The target is a bacterial mannose-1-phosphate guanylyltransferase/mannose-6-phosphate isomerase, or possibly one domain of it: MTSPTSRIDEPEIYTEQRPWGGFERFTWNEQSTVKIIHVAPGQRLSLQRHRHRDELWVALDPGAVFEVAGERIEPEVGRRVMIRAGQTHRMSSSGPAVRVLEIAFGHFDEDDIERLEDSYGRV

The starting design is a 66-residue minibinder: GIRFTFDDPKVGKLTVELTVDPETKTRTIVIEQIVREPDGSRTLVTNTIILTKDGVSASLVIVKLN

Predicted starting complex, target first:
């Protein structure tokens, strides 16, 4: 007989580096996908849209800038912003290095990402 | 620290707690989520993420509720 409770201590943390910074992914498709995104000083990510998932962003450091559905938000630490499937969104720094908690609900698939404006072709 | 609860009709109830140890600057992030399954049951998903100058550690606890 199996317990309905499960616990994973020290799960494998996936880390990826990008020209704008990078991210650490702590869960993947375990009811949600949880990442901490690191944005390097003054950098910005691509403007994106997803068809099949909602996301929650939580600012962890001051200086983050969120663009969601055309609206620019400079969140205080702890400010949360929901991004619905289909909404355009972009994350950037106004100056300092910043970290953002991202929680994606539903199935996370890199092929669901539509990049609308790519600020990077350089490394 | 910072603690907030987010309750959304589509994605469910989520609690996030962020703390920083003032001496070590260790950051602890606890994320609790109650997920409603299609069959009406609920699952509690708790992520704990600890960020130190030396690295990152994490744990994940999943408890099937009723």
């Amino acid at each position: 007989m199996t317990s309905p409770t499960s616990r994973i201590d020290e799960p494998e943390i996936y880390t990826e580096q990008r020209p704008w910074g990078g991210f650490e992914r702590f869960t993947w498709n375990e009811q949600s996908t949880v990442k901490i995104i690191h944005v390097a000083p003054g950098q910005r990510l691509s403007l994106q849209r997803h068809r099949h998932r909602d996301e929650l962003w939580v600012a962890l450091d001051p200086g983050a800038v969120f663009e969601v559905a055309g609206e620019r938000i400079e969140p205080e630490v702890g400010r949360r912003v929901m991004i619905r499937a289909g909404q355009t969104h972009r994350m950037s720094s106004s100056g300092p290095a910043v970290r953002v908690l991202e929680i994606a609900f539903g199935h996370f698939d890199e092929d669901d990402i539509e990049r609308l404006e790519d600020s990077y072709g350089r490394v | 620290g910072i603690r907030f609860t987010f309750d959304d009709p589509k994605v469910g109830k989520l609690t996030v707690e962020l703390t920083v140890d003032p001496e070590t600057k260790t950051r602890t992030i606890v994320i609790e989520q109650i997920v409603r399954e299609p069959d009406g049951s609920r699952t509690l998903v708790t992520n704990t993420i600890i960020l130190t100058k030396d690295g990152v550690s994490a744990s994940l606890v999943i408890v099937k509720l009723n």

The site consists mostly of target strands. It offers hydrophobic side chains such as Phe26, Val34, Leu56, Ile103 and Phe105, charged ones such as Asp54, Arg84 and Arg99, and an N-terminal stretch that pairs with the binder's fifth strand. Every structure and every effect on binding described here is computed rather than measured. Each mutant is compared with the reference, the best design so far, beginning with the starting sequence. All mutations are in the binder.

What does Val56Met do in the fifth strand? Predicted binding stays about the same, and the reference is kept. Valine rests against target Ile13 and Phe26, while the longer methionine keeps Phe26 and trades Ile13 for Glu24, apparently an even exchange.

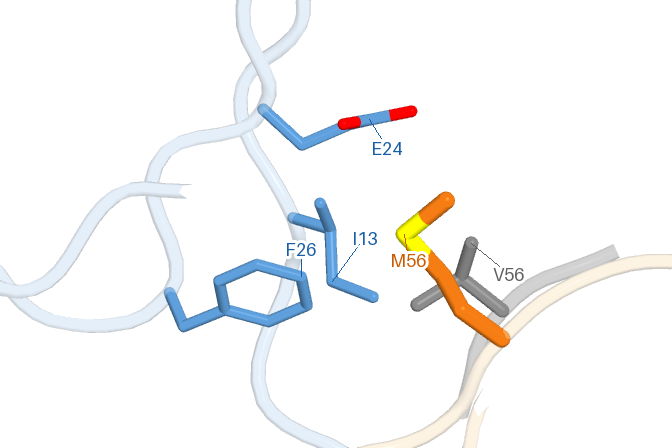
Val56Met beside target Ile13, Glu24 and Phe26, with the old side chain gray, the new one orange and target residues blue. Only one of the repeated predictions is pictured each time, with dashes for its possible hydrogen bonds; the text goes by what most predictions agree on, which may be fewer bonds.

How do Phe4Trp, Val11Arg, Ser59Tyr and Val63Ile fare together? This mutant is predicted to bind more weakly and is dropped. In the reference, first-strand Phe4 lies on target Val58 and Arg80, loop residue Val11 meets target Asp54 and Phe105, and the fifth-strand positions only graze the surface. The mutant cannot be placed reliably, so crowding by larger side chains is only a guess, and no single mutation can be blamed.

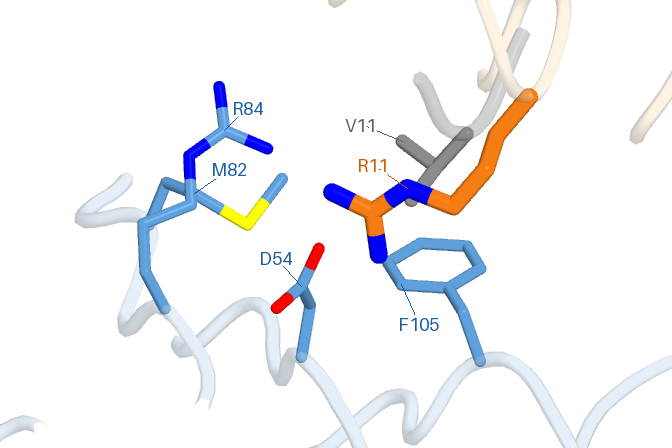
Val11Arg laid onto the reference pose, near target Asp54, Met82, Arg84 and Phe105.

What follows from Ile49Tyr in the fourth strand? It comes out behind in the prediction, so isoleucine stays. Ile49 packs against target Phe26, and a bulky ring with a polar hydroxyl may fit this hydrophobic spot poorly, although there is no dependable model of the mutant complex to show it.

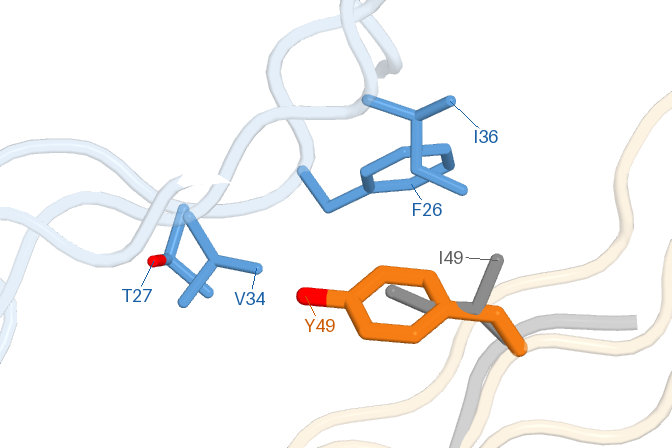
Ile49Tyr superimposed on the reference pose, with target Phe26, Thr27, Val34 and Ile36.

What is the combined effect of Leu14Ile, Val16Ile, Arg27Gln and Thr52Ser? The prediction is about level, and none is kept. In the second strand, residue 14 moves from target Ile103 to Phe105, and Ile16 settles on target Leu101. Third-strand Gln27 gives up arginine's salt bridge to target Asp61 and hydrogen-bonds to target Arg99. Loop residue 52 makes no lasting contact in either form.

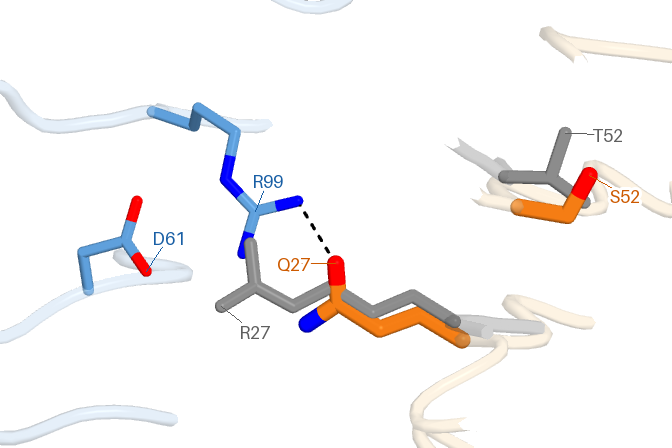
Arg27Gln and Thr52Ser, shown with target Asp61 and Arg99.

How does the loop mutation Val11Leu fare? It leaves predicted binding essentially unchanged and is not adopted. Leucine keeps target Phe105 but exchanges Asp54 for Met82. The binder also shifts, gaining contacts such as its Val16 against target Ile103 while losing others, including its Gln33 hydrogen bond to target Ser32.

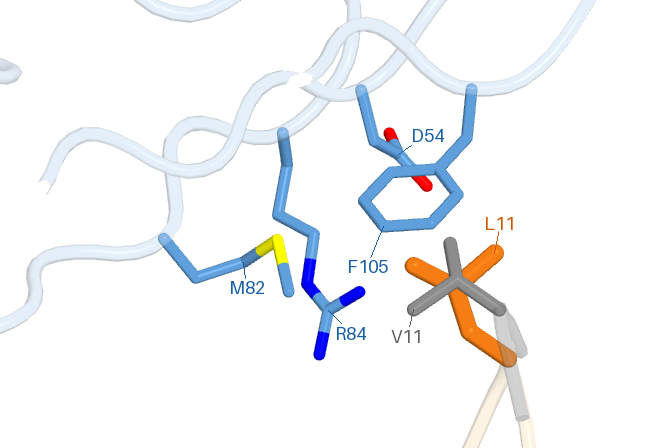
Val11Leu among target Asp54, Met82, Arg84 and Phe105.

What happens with Ile62Arg in the fifth strand? The mutant roughly ties with the reference in the prediction, so Ile62 remains. Arginine forms a salt bridge with target Asp9, but backbone hydrogen bonds to target Ser6, Ile8 and Glu10 disappear, which may offset the new charge pair.

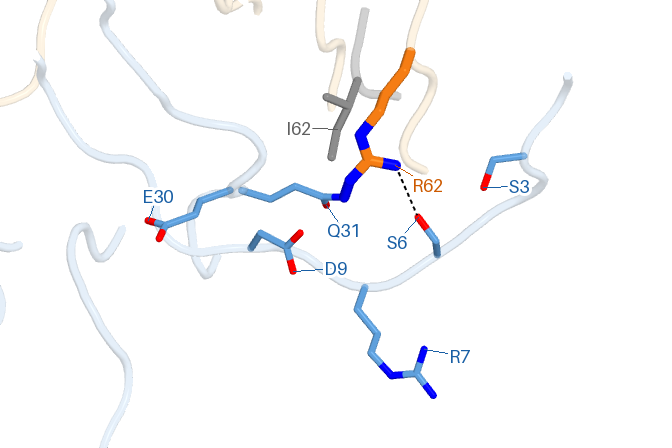
Ile62Arg near target Ser6, Arg7, Asp9 and Glu30.

What do Phe6Glu and Leu14Asp do in the first and second strands? Together they are predicted to diminish binding, and both are discarded. The original residues cover target Met82 and Ile103, respectively. The mutant's placement is uncertain, but burying carboxylates against these nonpolar side chains would probably be costly.

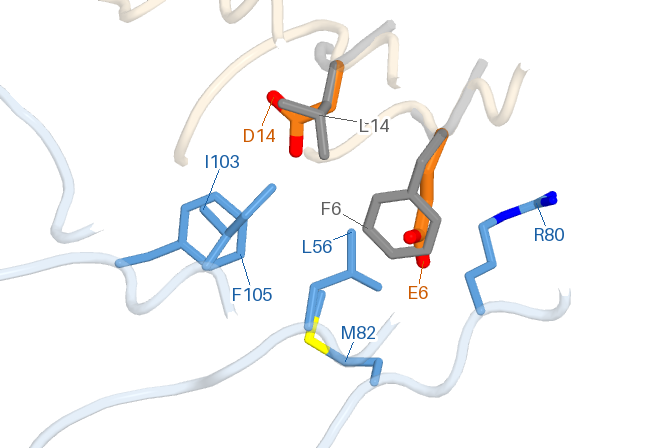
Leu14Asp and Phe6Glu laid onto the reference pose, near target Leu56, Met82, Ile103 and Phe105.

How does Phe4Trp fare when paired with Val56Phe? The pair comes out behind in the prediction and is set aside. No trustworthy pose shows what becomes of the packing of residue 4 on target Val58 and Arg80, or of residue 56 on target Ile13 and Phe26. Both mutants containing Trp4 fall behind, which casts suspicion on the larger ring without isolating it.

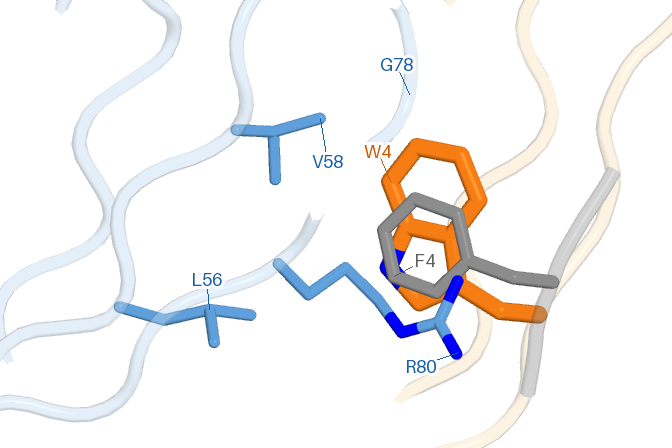
Phe4Trp with target Leu56, Val58, Gly78 and Arg80.

What does Arg27Glu do in the third strand? This mutant is predicted to bind far more tightly and becomes the reference. Arg27 pairs with target Asp61 but also holds its positive charge close to target Arg99. Glutamate forms a salt bridge with Arg99 instead, and turning repulsion into attraction is the likely benefit. Neutral glutamine brought no gain in its mixed mutant, suggesting that the negative charge matters. The fifth strand also adjusts, with binder Leu60 now hydrogen-bonding to the backbone of target Asp9 rather than Ile8.

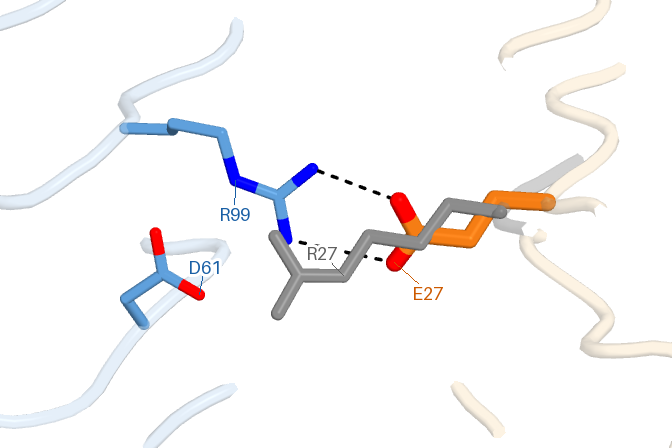
Arg27Glu beside target Asp61 and Arg99.

With Glu27 in place, what do Val45Gln and Val61Trp do? Predicted binding hardly moves, and neither is retained. Fourth-strand residue 45 swaps packing on target Gln31 for a hydrogen bond to the backbone of target Glu30. In the fifth strand, tryptophan leans on target Ile8 just as valine does.

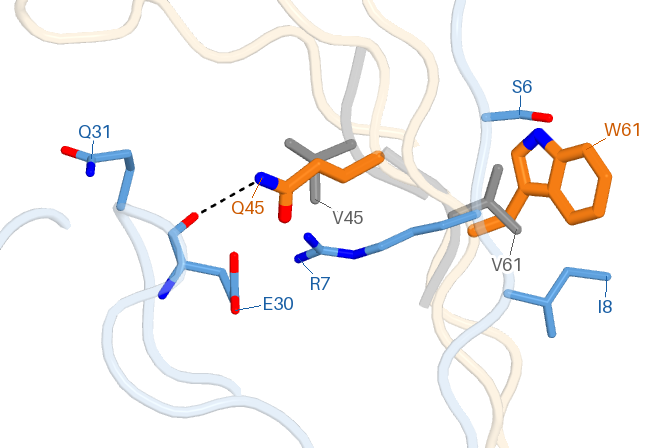
Val61Trp and Val45Gln near target Arg7, Ile8, Glu30 and Gln31.

How do Phe6Ile and Val56Pro fare together? They come out ahead in the prediction, and both enter the reference. Ile6 keeps phenylalanine's contact with target Leu56 but loses Met82, while Pro56 touches target Ile13 and Phe26 as valine does. These contacts do not explain the gain. Proline might favor a useful backbone shape, but neither mutation is tested alone.

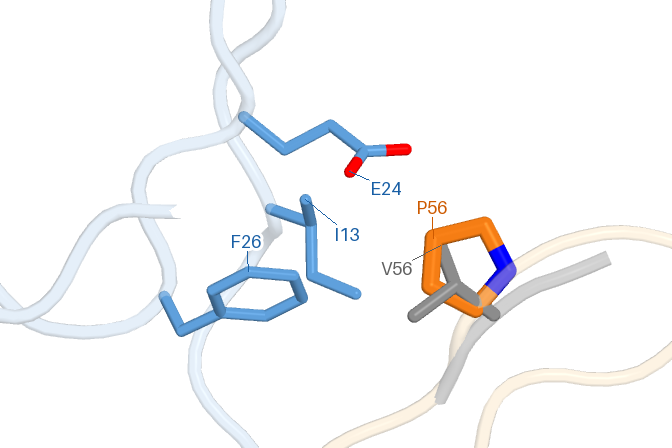
Val56Pro beside target Ile13, Glu24 and Phe26.

What comes of Leu18Ile in the second strand? The mutant is predicted to bind about as tightly as the reference, which stands. Leucine only brushes target Leu60 at this stage, and isoleucine only brushes target Val58 and Leu60, so moving the side chain's branch point seems to matter little.

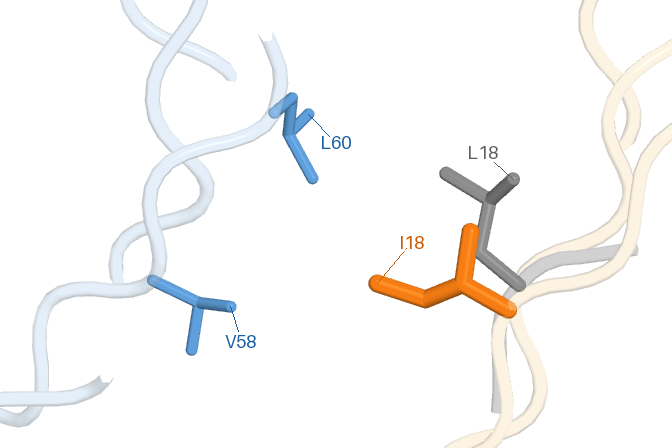
Leu18Ile near target Val58 and Leu60.

What is the effect of Val20Asp with Leu60Arg? The prediction shows no real change, and the pair is left out. Second-strand residue 20 has no steady partner either way. Binder Arg60 keeps its backbone bond to target Asp9 and adds a salt bridge to it, but leaves target Thr27. Contacts of binder Glu37 and Val45 with target Gln31 also lapse, perhaps cancelling any gain.

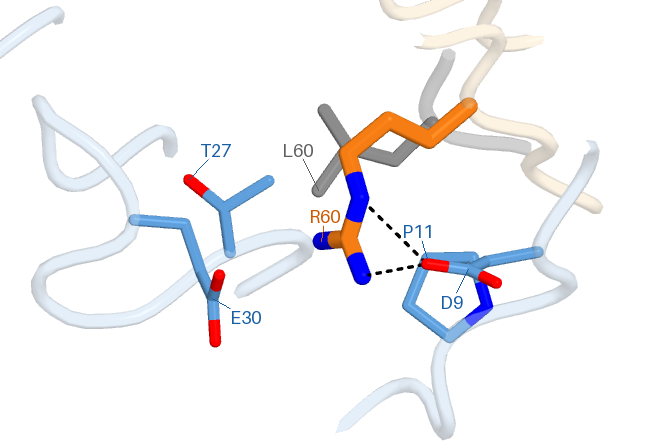
Leu60Arg with target Asp9, Pro11, Thr27 and Glu30.

What do Leu14Ile, Asn47Leu, Ser59Lys and Ile62Arg do as a set? They are predicted to boost binding, and all four pass into the reference. In the fourth strand, Leu47 packs against target Thr27 and Val34, which asparagine scarcely reaches. Lys59 gains target Ile8, while Ile14 keeps target Phe105 and loses Ile103. Arg62 forms salt bridges with target Asp9 and Glu30, despite lying near the like charge of target Arg7. Since Ile62Arg alone and Leu14Ile in another combination made little difference earlier, the added hydrophobic packing at 47 is a plausible contributor, but the credit belongs to the set.

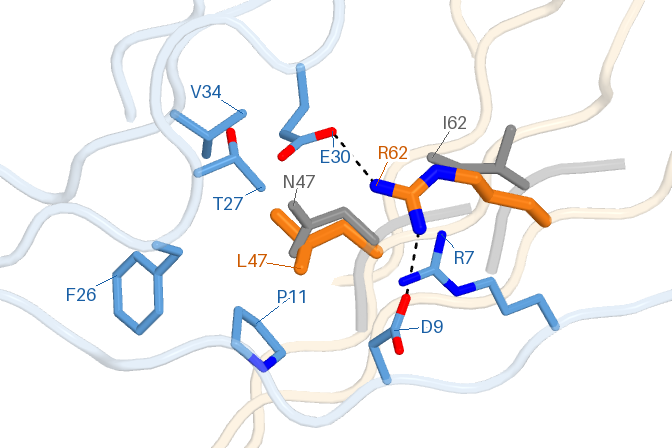
Ile62Arg and Asn47Leu with target Arg7, Asp9, Thr27, Glu30 and Val34.

How do Leu60Trp and Arg62Gln fare in the fifth strand? They come out level in the prediction and are not carried forward. Trp60 keeps leucine's contacts with target Pro11 and Thr27 and spreads over Arg7, Asp9 and Glu30. Gln62 retains the backbone bond to target Arg7 but sheds both the salt bridges and the nearby like-charge pairing. Broader packing may make up for the lost attraction.

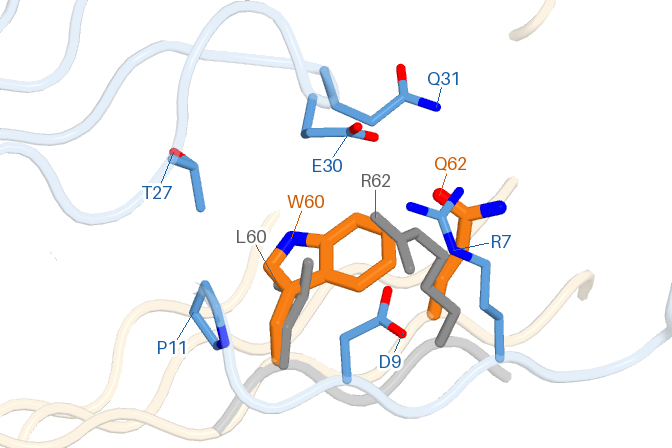
Leu60Trp and Arg62Gln near target Arg7, Asp9, Pro11, Thr27 and Glu30.

What happens with Ile2Lys and Arg36Val? Predicted binding is much the same, so the reference holds. First-strand Ile2 touches target Val77 and Gly78, and lysine still reaches Val77, presumably through its hydrocarbon stem. Third-strand residue 36 has no consistent target contact before or after.

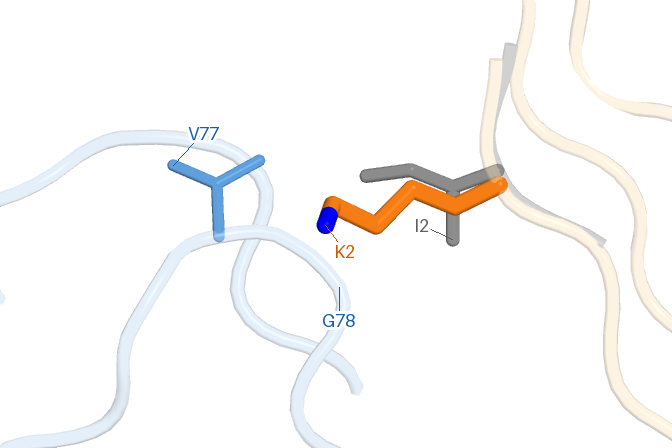
Ile2Lys beside target Val77 and Gly78.

What does Glu27Trp do in the third strand? It is predicted to diminish binding sharply, and glutamate stays. Tryptophan packs against target Leu60 and Val77 but forfeits the salt bridge to target Arg99, while binder Ile29 loses its own contact with target Leu60. This single mutation supports the inference that matching charge is worth more here than added bulk.

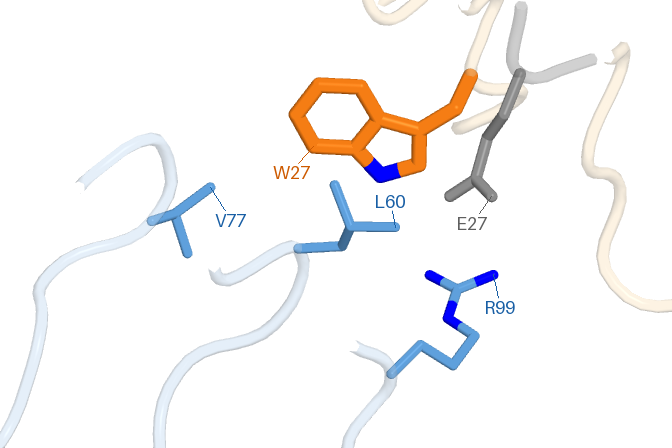
Glu27Trp with target Leu60, Val77 and Arg99.

How do Ile49Phe and Arg62Trp fare together? The mutant is predicted to bind more weakly and is not kept. Phe49 retains target Phe26 and adds Val34 and Ile36, while Trp62 replaces the salt bridges with packing on target Arg7 and Glu30. Elsewhere, binder Val11 loses target Asp54, and binder Leu18 and Ile29 lose target Leu60. Either mutation could be responsible, though Ile49Tyr also suggests that a ring suits position 49 poorly.

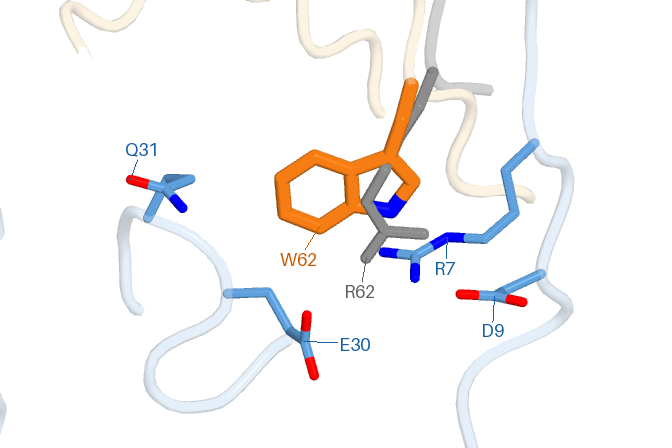
Arg62Trp near target Arg7, Asp9, Glu30 and Gln31.

The best design of the series carries Phe6Ile, Leu14Ile, Arg27Glu, Asn47Leu, Val56Pro, Ser59Lys and Ile62Arg. It is predicted to bind far more tightly than the start, with a confidently modelled interface.

Its sequence is: GIRFTIDDPKVGKITVELTVDPETKTETIVIEQIVREPDGSRTLVTLTIILTKDGPSAKLVRVKLN

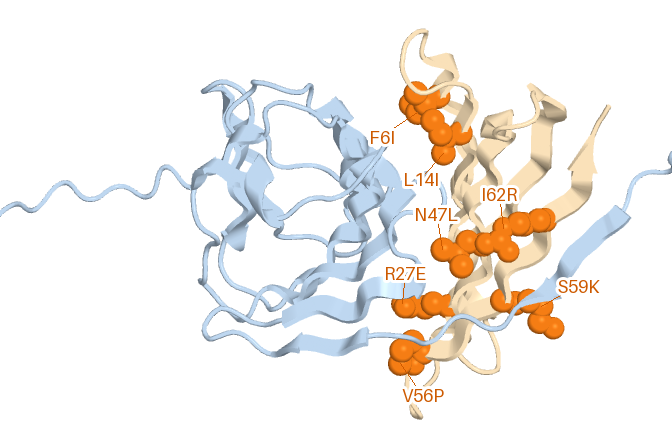
The whole final complex, with the target pale blue, the binder pale orange and side chains that differ from the start as orange spheres.

Against this target, the predictions most clearly favor a negative charge at binder position 27, where glutamate faces target Arg99. They also favor a broad hydrophobic face built largely from aliphatic side chains: Ile6 on target Leu56, Ile14 on target Phe105, Ile31 on target Val34, Leu101 and Ile103, Leu47 on target Thr27 and Val34, and Ile49 and Pro56 on target Phe26. Binder Phe4 extends this face over target Val58, and binder Asp8 and Lys10 pair with target Arg84 and Asp54, respectively.

The favored design pairs its fifth-strand backbone with target Thr5, Arg7 and Asp9, and the side chains along that strand have some freedom. Binder Arg62 suits target Asp9 and Glu30, but glutamine does about as well alongside Trp60. The predictions argue against arginine or tryptophan at binder position 27 and tyrosine at 49. On the less certain evidence of combined mutations, they also disfavor acidic residues at 6 and 14, tryptophan at 4, and phenylalanine at 49 together with tryptophan at 62.